Side-chain changes in a minibinder against a HotDog ACOT-type protein

The target is a HotDog ACOT-type domain-containing protein from Lactobacillaceae, and the sequence shown may be a single domain of it. Its binding site comprises the edge of a β-sheet, an adjacent helix and nearby loops.

Target sequence: MAFYQEKTGEFYVEANQLNHLNILHGGELFKHCDAAIGLLASRYAGSRVLTVAVKAFNFRKIALVGELICFNVTLLSTSKKTMTFYAEITARTFEGDSRVIGEAVFVFVAVNHDLETIKIKPFKPTDDGQIDYIHKIQNHFHLN

The 78-residue minibinder pairs a strand with that sheet edge and has a helix on either side of the strand in its sequence.

Starting binder sequence: SSKEKKELKKELRKLFQKVIDFFFDGGELKLEFEFRNYDPRVLQLLFKFIDALAENAKNKEEAKKVMEKIIDDFFKKQ

Modelled complex:
């Protein structure tokens, strides 16, 4: 079973979030994605966190007013001070149909009250299904 | 340092141009960037730029003016 994976940061697309082409602003999606990943990162680290890199943010398809945007966030790896996360981004109609509209890879650090980086516990997945899932993503984005 | 500010300014212009091209040409928005020295103000600056484009820019020429204003204001406060 995935143990640092979470569906989080859900929001409904509102009319004021659309650009002049009636498409969800990529900036709204990016801001929500950063916040959604940050929730899981802060829980993993047990501290405040900061985004230090975006390795990928691919927003490929549009979302319409009234659709629910969901982030399925997975911890991929850690270094001494960093955490690397993947987010699969889906849009769901109110009839229940879901589709992938994008994906992201973000890097976070844990920080103390003075915004100094602190060490984080190593992430060591042991489940074969989880390891395979993580490796496929890492290979796809050239993260190794 | 003055070299570090020039390099960051150049990197910000490249990043913001990708956002401009996405807003007006469509297609896929692909972003890749790294923040040196863990400066959260750079990410906040990107958020500010995205919001300003959505509210203020009718075309790429106006978008570039918004970009330059935001970048200039950020570096004036340094």
């Amino acid at each position: 079973m995935a143990f640092y994976q979470e569906k989080t940061g859900e929001f409904y697309v509102e009319a004021n979030q659309l650009n002049h082409l009636n498409i969800l602003h990529g900036g709204e999606l990016f801001k929500h994605c950063d916040a959604a990943i940050g929730l899981l990162a802060s829980r993993y680290a047990g501290s405040r966190v900061l985004t230090v890199a975006v390795k990928a943010f691919n927003f490929r398809k549009i979302a319409l007013v009234g659709e629910l945007i969901c982030f399925n966030v997975t911890l991929l790896s850690t270094s001494k001070k960093t955490m690397t996360f993947y987010a699969e981004i889906t849009a769901r109609t109110f009839e229940g149909d879901s589709r992938v509209i994008g994906e992201a890879v973000f890097v976070f650090v844990a920080v103390n009250h003075d915004l100094e980086t602190i060490k984080i516990k190593p992430f060591k997945p042991t489940d074969d299904g989880q390891i395979d899932y993580i490796h496929k993503i890492q290979n796809h984005f050239h993260l190794n | 340092s003055s070299k570090e500010k020039k390099e960051l300014k150049k990197e910000l212009r490249k990043l913001f141009q990708k956002v401009i091209d996405f807003f007006f040409d469509g297609g896929e928005l692909k972003l890749e960037f790294e923040f040196r020295n863990y400066d959260p103000r750079v990410l906040q600056l990107l958020f500010k730029f995205i919001d300003a484009l959505a509210e203020n820019a009718k075309n790429k020429e106006e978008a570039k003016k918004v970009m330059e204003k935001i970048i200039d204001d950020f570096f004036k406060k340094q």

All structures and binding effects described here are computed predictions, not experimental findings. Each trial mutates the current lead, initially the starting design. Residues belong to the binder unless identified as the target's.

Trial 1 combines F35Y in the strand with L43F and D51E in the second helix. F35 contacts target T51 and V52, L43 lies against target F30 and T51, and D51 forms a salt bridge with target K31. The combination is predicted to impair binding and is dropped. The variant cannot be placed reliably on the target. All three side chains grow, so crowding is a possible cause.

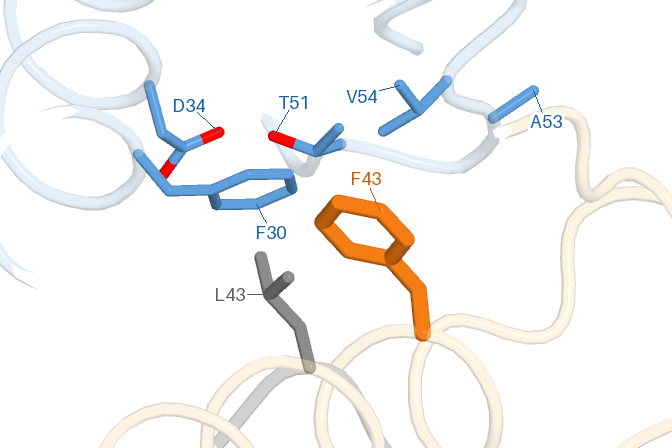
L43F beside target F30, D34 and T51, with the old side chain in gray, the new one in orange and target residues in blue. Dashes in these pictures mark polar contacts in a single prediction; the text counts only contacts that most of the models share.

Trial 2 alters the strand with L29Y, L31V and F33V. L29 rests on target F57, L31 on target F30 and F57, and F33 on target F30 and V54. The modelled interaction gets weaker, and the starting design stays. No dependable binding geometry emerges, perhaps because the shorter valines leave this hydrophobic patch underfilled.

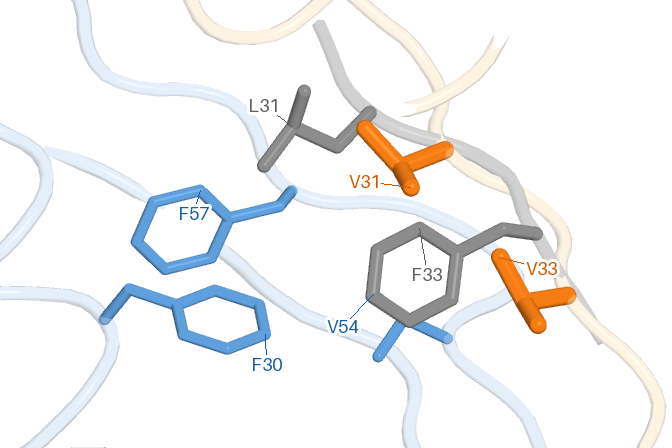
L31V and F33V with target F30, V54 and F57.

Trial 3 introduces F23E in the first helix and K30I in the strand. F23 has no consistent target contact, and K30 only grazes target F57 and N58. The pair is predicted to boost binding greatly, and this variant becomes the current lead. E23 hydrogen bonds to target N19 and H25 and to the backbone of target G26 and G27, while I30 meets target N58. F22 and L29 also gain contact with target G26, and F24 with target H20. A carboxylate plausibly suits the exposed backbone NH groups at the start of the target helix, although the two mutations are not tested separately.

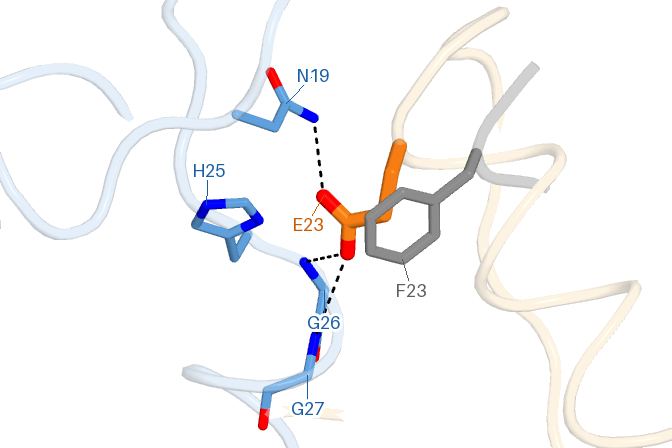
F23E with target N19, H25, G26 and G27.

Trial 4 pairs E23D, which shortens that glutamate, with E32P, at a strand position touching target K55. The result is computed to be strongly unfavorable and is discarded. D23 still bonds to target H25 and G26 but no longer reaches target G27. P32 loses target K55, and neighboring F33 and E34 lose packing contacts. Both the shorter reach of aspartate and distortion of the strand by proline may contribute.

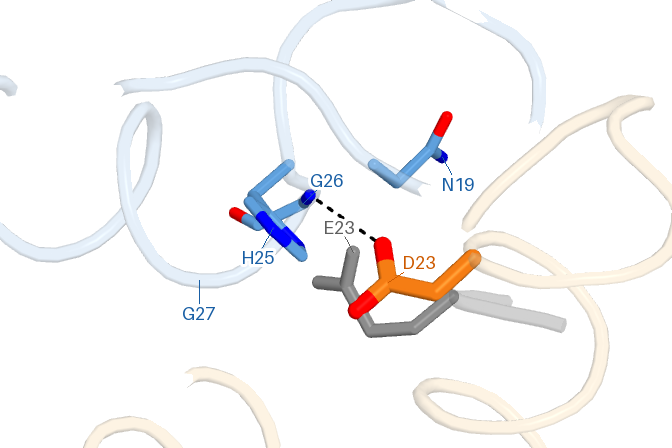
E23D with target N19, H25, G26 and G27.

Trial 5 makes E32L, next to target K55, and I50V, where the second helix meets target G27 and K31. Together they are predicted to diminish binding sharply, so neither is kept. Both new residues retain the same partners, leaving the result unexplained by contacts. Loss of a negative charge near the target lysine, or looser packing by valine, could matter.

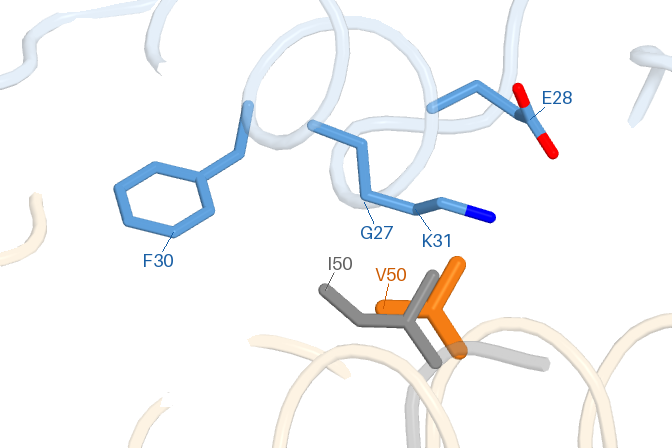
I50V with target G27, E28, F30 and K31.

Trial 6 repeats I50V alongside E23Q, which neutralizes the glutamate at the start of the target helix. The modelled interaction gets much weaker, and the current lead stands. V50 again keeps its partners, but Q23 makes no hydrogen bonds to the backbone of target G26 and G27. An amide may be a poor substitute for the carboxylate, though I50V could share responsibility.

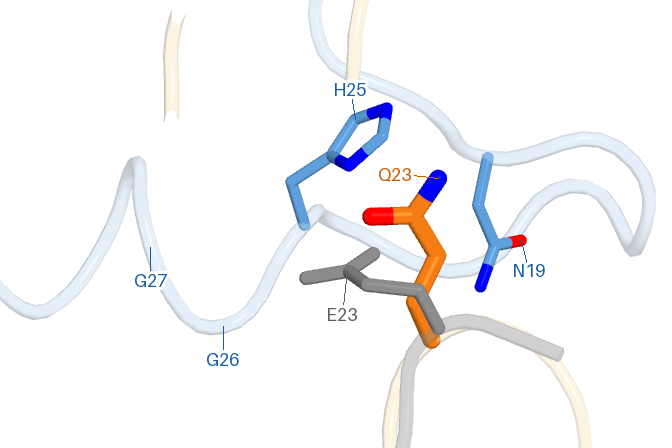
E23Q with target N19, H25, G26 and G27.

Trial 7 tests E28F alone, at a binder loop position lying against target R60. It is predicted to be damaging and is not retained. F28 still touches the arginine, but an acidic residue probably complements that positive charge better.

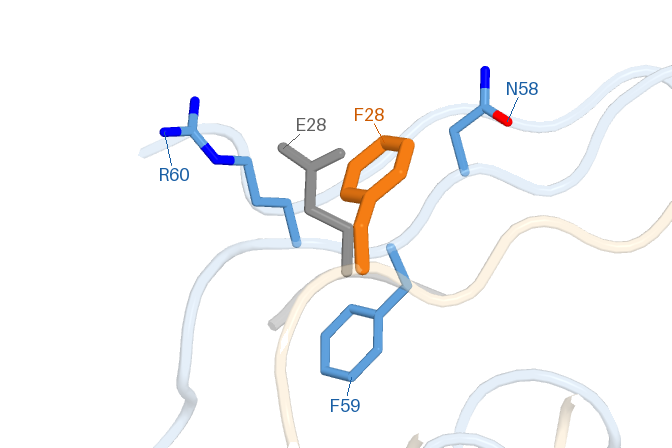
Binder E28F with target N58, F59 and R60.

Trial 8 places L29F, E32V and F35Y along the strand. L29 contacts target G26 and F57, E32 contacts target K55, and F35 contacts target T51 and V52. The set is computed to be unfavorable and is set aside. These contacts and the backbone pairing survive, and F29 adds packing against target F59, so the contacts offer no clear explanation.

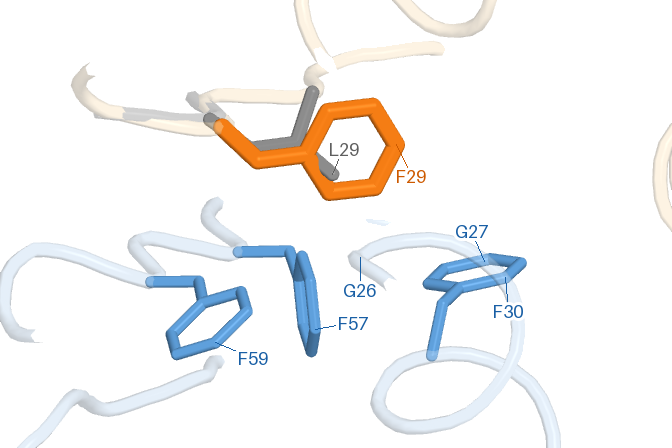
L29F with target G26, F30, F57 and F59.

Trial 9 removes a strand side chain with L31G. L31 sits against target F30 and F57 and pairs with the backbone of the latter. This single mutation is predicted to impair binding severely, and leucine stays. The variant has no well-defined placement on the target. Glycine probably leaves a hydrophobic gap and makes the strand more flexible.

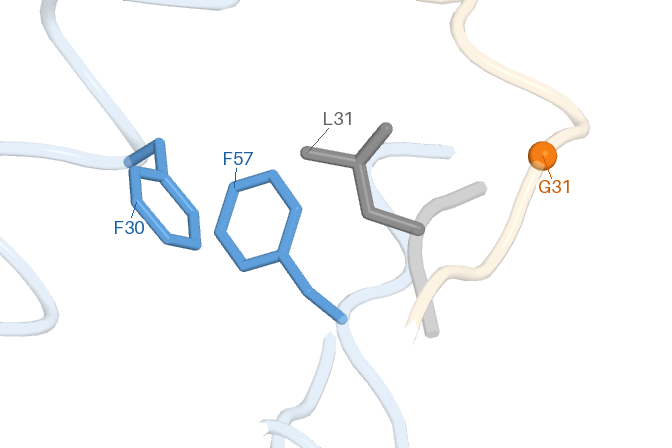
L31G, superimposed on the earlier design's pose, with target F30 and F57.

Trial 10 combines E23R and F24N in the first helix with E34D in the strand. E23 bonds to the start of the target helix, F24 touches target H20, and E34 contacts target A53 and forms a salt bridge with target K55. The changes are predicted to be highly damaging and are dropped. The new contacts cannot be assigned with confidence. A long, positive arginine seems ill suited to a site that accommodates a carboxylate, but the other mutations may also contribute.

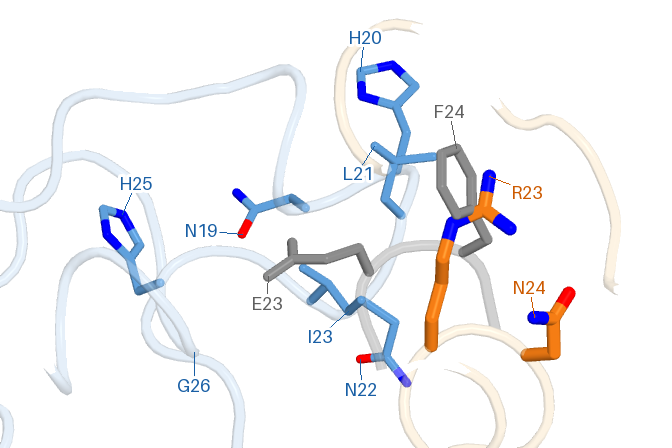
E23R and F24N with target N19, H20, H25 and G26.

Trial 11 makes F33Y, Y38R and L43I. Strand residue F33 contacts target F30 and V54, loop residue Y38 lies against target V52, V109 and T117, and helix residue L43 touches target F30. The modelled interaction weakens, leaving the current lead unchanged. Y33 keeps only its backbone pairing, R38 touches only target V52, and I43 shifts to target T51. Reduced coverage of nonpolar surface is a likely reason.

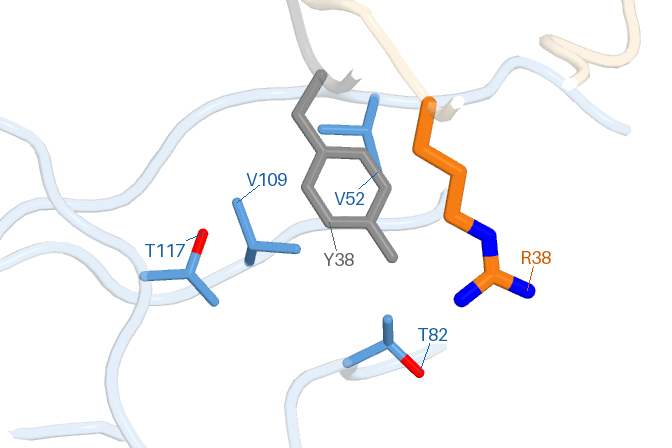
Y38R with target V52, T82, V109 and T117.

Trial 12 introduces F22T, F33I and A54Y. F22 in the first helix rests on target I23, G26 and F59, F33 on target F30 and V54, and A54 in the second helix on target H25. The combination is predicted to diminish binding and is not adopted. Y54 adds contacts with target Q17 and E28, but T22 exchanges the ring's packing for a backbone hydrogen bond to target N19, and I33 loses target F30. E23 also loses its bonds to target N19 and G26. These losses apparently outweigh the additions.

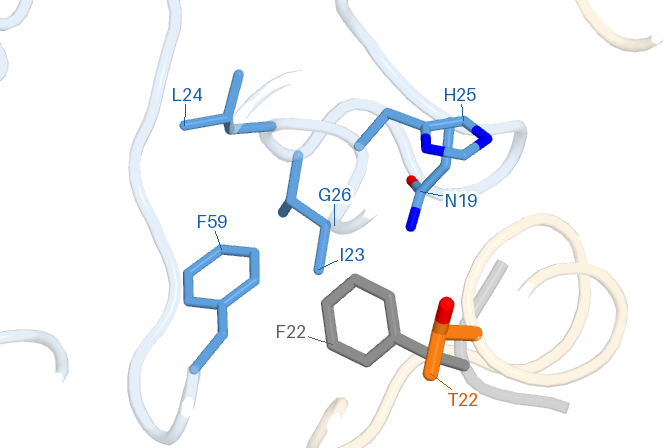
F22T with target N19, I23, G26 and F59.

Trial 13 applies L31F and F33W in the strand and L46Q in the second helix. All three original residues touch target F30. The outcome is computed to be very unfavorable, and the variant is discarded. Its position on the target is uncertain. Larger rings may crowd this hydrophobic cluster, while glutamine brings a polar group into it.

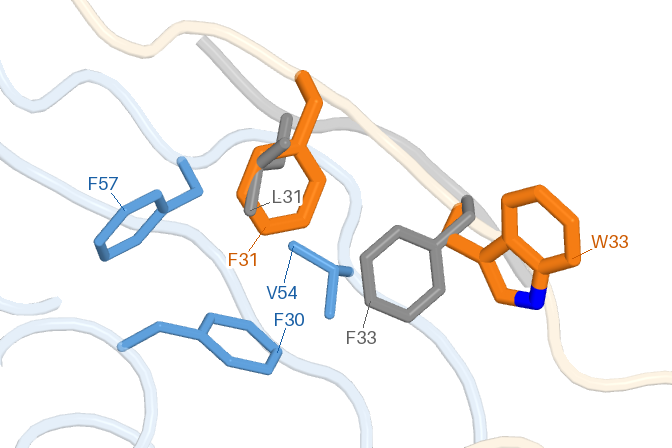
L31F and F33W with target F30, V54 and F57.

Trial 14 tests E23L alone, replacing the side chain that bonds to target N19, H25, G26 and G27. The modelled interaction becomes far weaker, so glutamate remains. No reliable complex is obtained. Leucine cannot form side-chain hydrogen bonds, which supports the inference that this polar network is important.

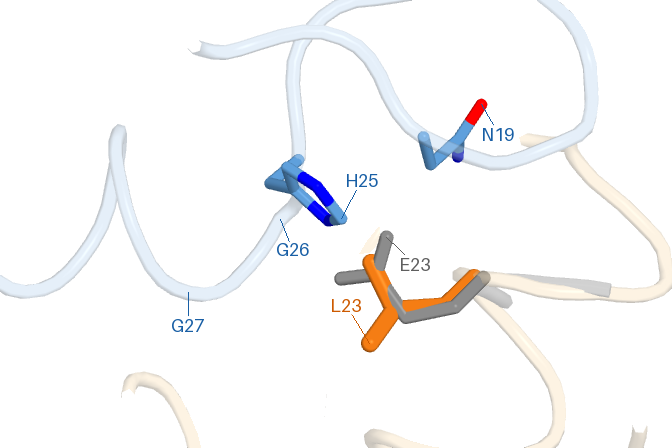
E23L, superimposed on the earlier design's pose, with target N19, H25, G26 and G27.

Trial 15 makes F22Y, adding a hydroxyl to the ring that contacts target I23, G26 and F59. The mutation is predicted to improve binding greatly and is carried forward. Y22 keeps the same partners, and the backbone of loop residue A57 gains a hydrogen bond to target H20. The hydroxyl itself shows no bond to the target, so the reason is unclear, although it may subtly alter how the binder sits.

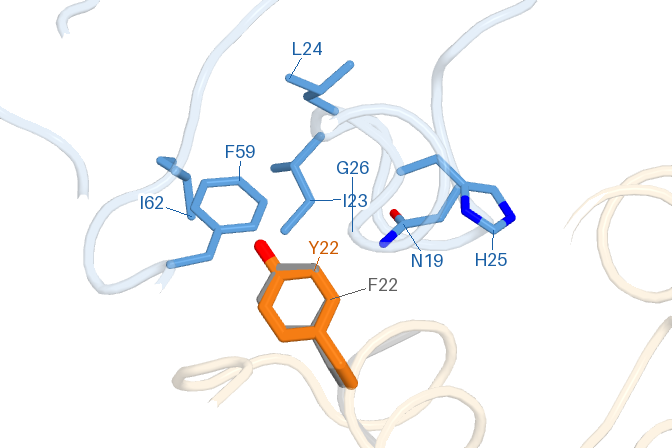
F22Y with target I23, G26, F59 and I62.

Trial 16 combines V19F in the first helix with F47Y and A54K in the second. V19 has no persistent target contact, F47 touches target F30, K31 and D34, and A54 touches target H25. The set is predicted to be advantageous and joins the current lead. F19 reaches target G26, G27 and F30, Y47 gives up target F30 but hydrogen bonds to target D34, and K54 forms a salt bridge with target E28. E23 trades hydrogen bonds with target N19 and G26 for bonding to target H20. Added packing and polar partners for the target's acidic residues may jointly account for the gain.

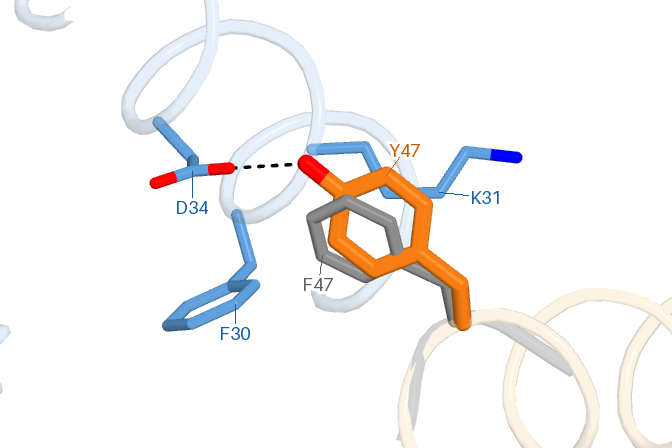
F47Y with target F30, K31 and D34.

Trial 17 makes R36P in the loop after the strand, with L43M and N56D in the second helix. R36 and N56 have no stable target contacts, and L43 by now only brushes target F30, D34 and T51. The mutations are computed to be favorable and are kept. M43 settles against target F30 and T51, P36 and D56 remain without steady partners, and E23 switches back from target H20 to target N19 and G26. Flexible methionine may fit the space better, and proline may stiffen the loop, but their effects cannot be separated.

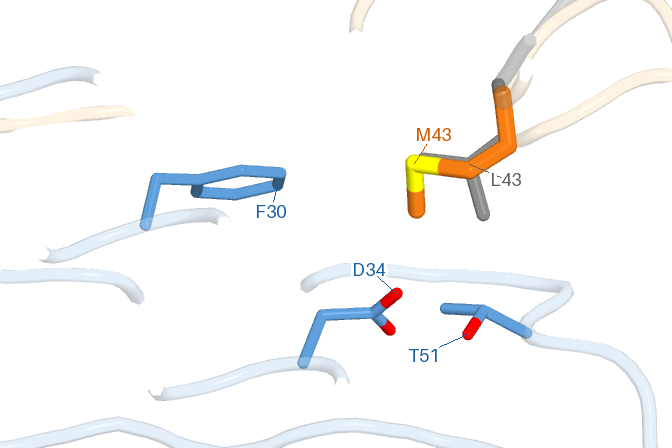
L43M with target F30, D34 and T51.

The best design overall comes from trial 17 and is predicted to bind far better than the start. It carries V19F, F22Y, F23E, K30I, R36P, L43M, F47Y, A54K and N56D.

Final binder sequence: SSKEKKELKKELRKLFQKFIDYEFDGGELILEFEFPNYDPRVMQLLYKFIDALKEDAKNKEEAKKVMEKIIDDFFKKQ

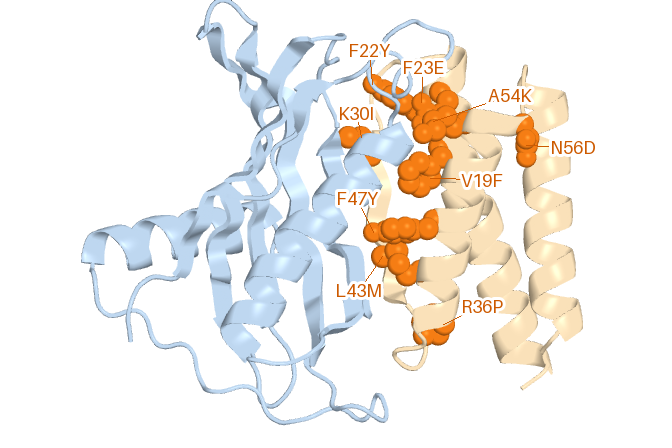
The final complex, with the target in pale blue, the binder in pale orange and side chains that differ from the start as orange spheres.

For this target, the predictions favor a binder strand whose positions 29, 31, 33 and 35 pair with the backbone of target F59, F57, V54 and V52, with leucines at the first two and phenylalanines at the others. Single mutations give the clearest support for leucine at 31, glutamate at 23 facing the start of the target helix, tyrosine at 22, and glutamate at 28 beside target R60. Combined mutations suggest hydrophobic side chains at 19, 43 and 46 around target F30, isoleucine at 50, an aromatic residue at 38, a hydrogen bond donor at 47 for target D34, a positive charge at 54 for target E28, and glutamates near target K55. The predictions disfavor glycine at 31 and leucine at 23. Less certainly, they also argue against shortening, neutralizing or reversing the charge of E23, placing proline within the paired strand, and changing the size of the strand's hydrophobic side chains.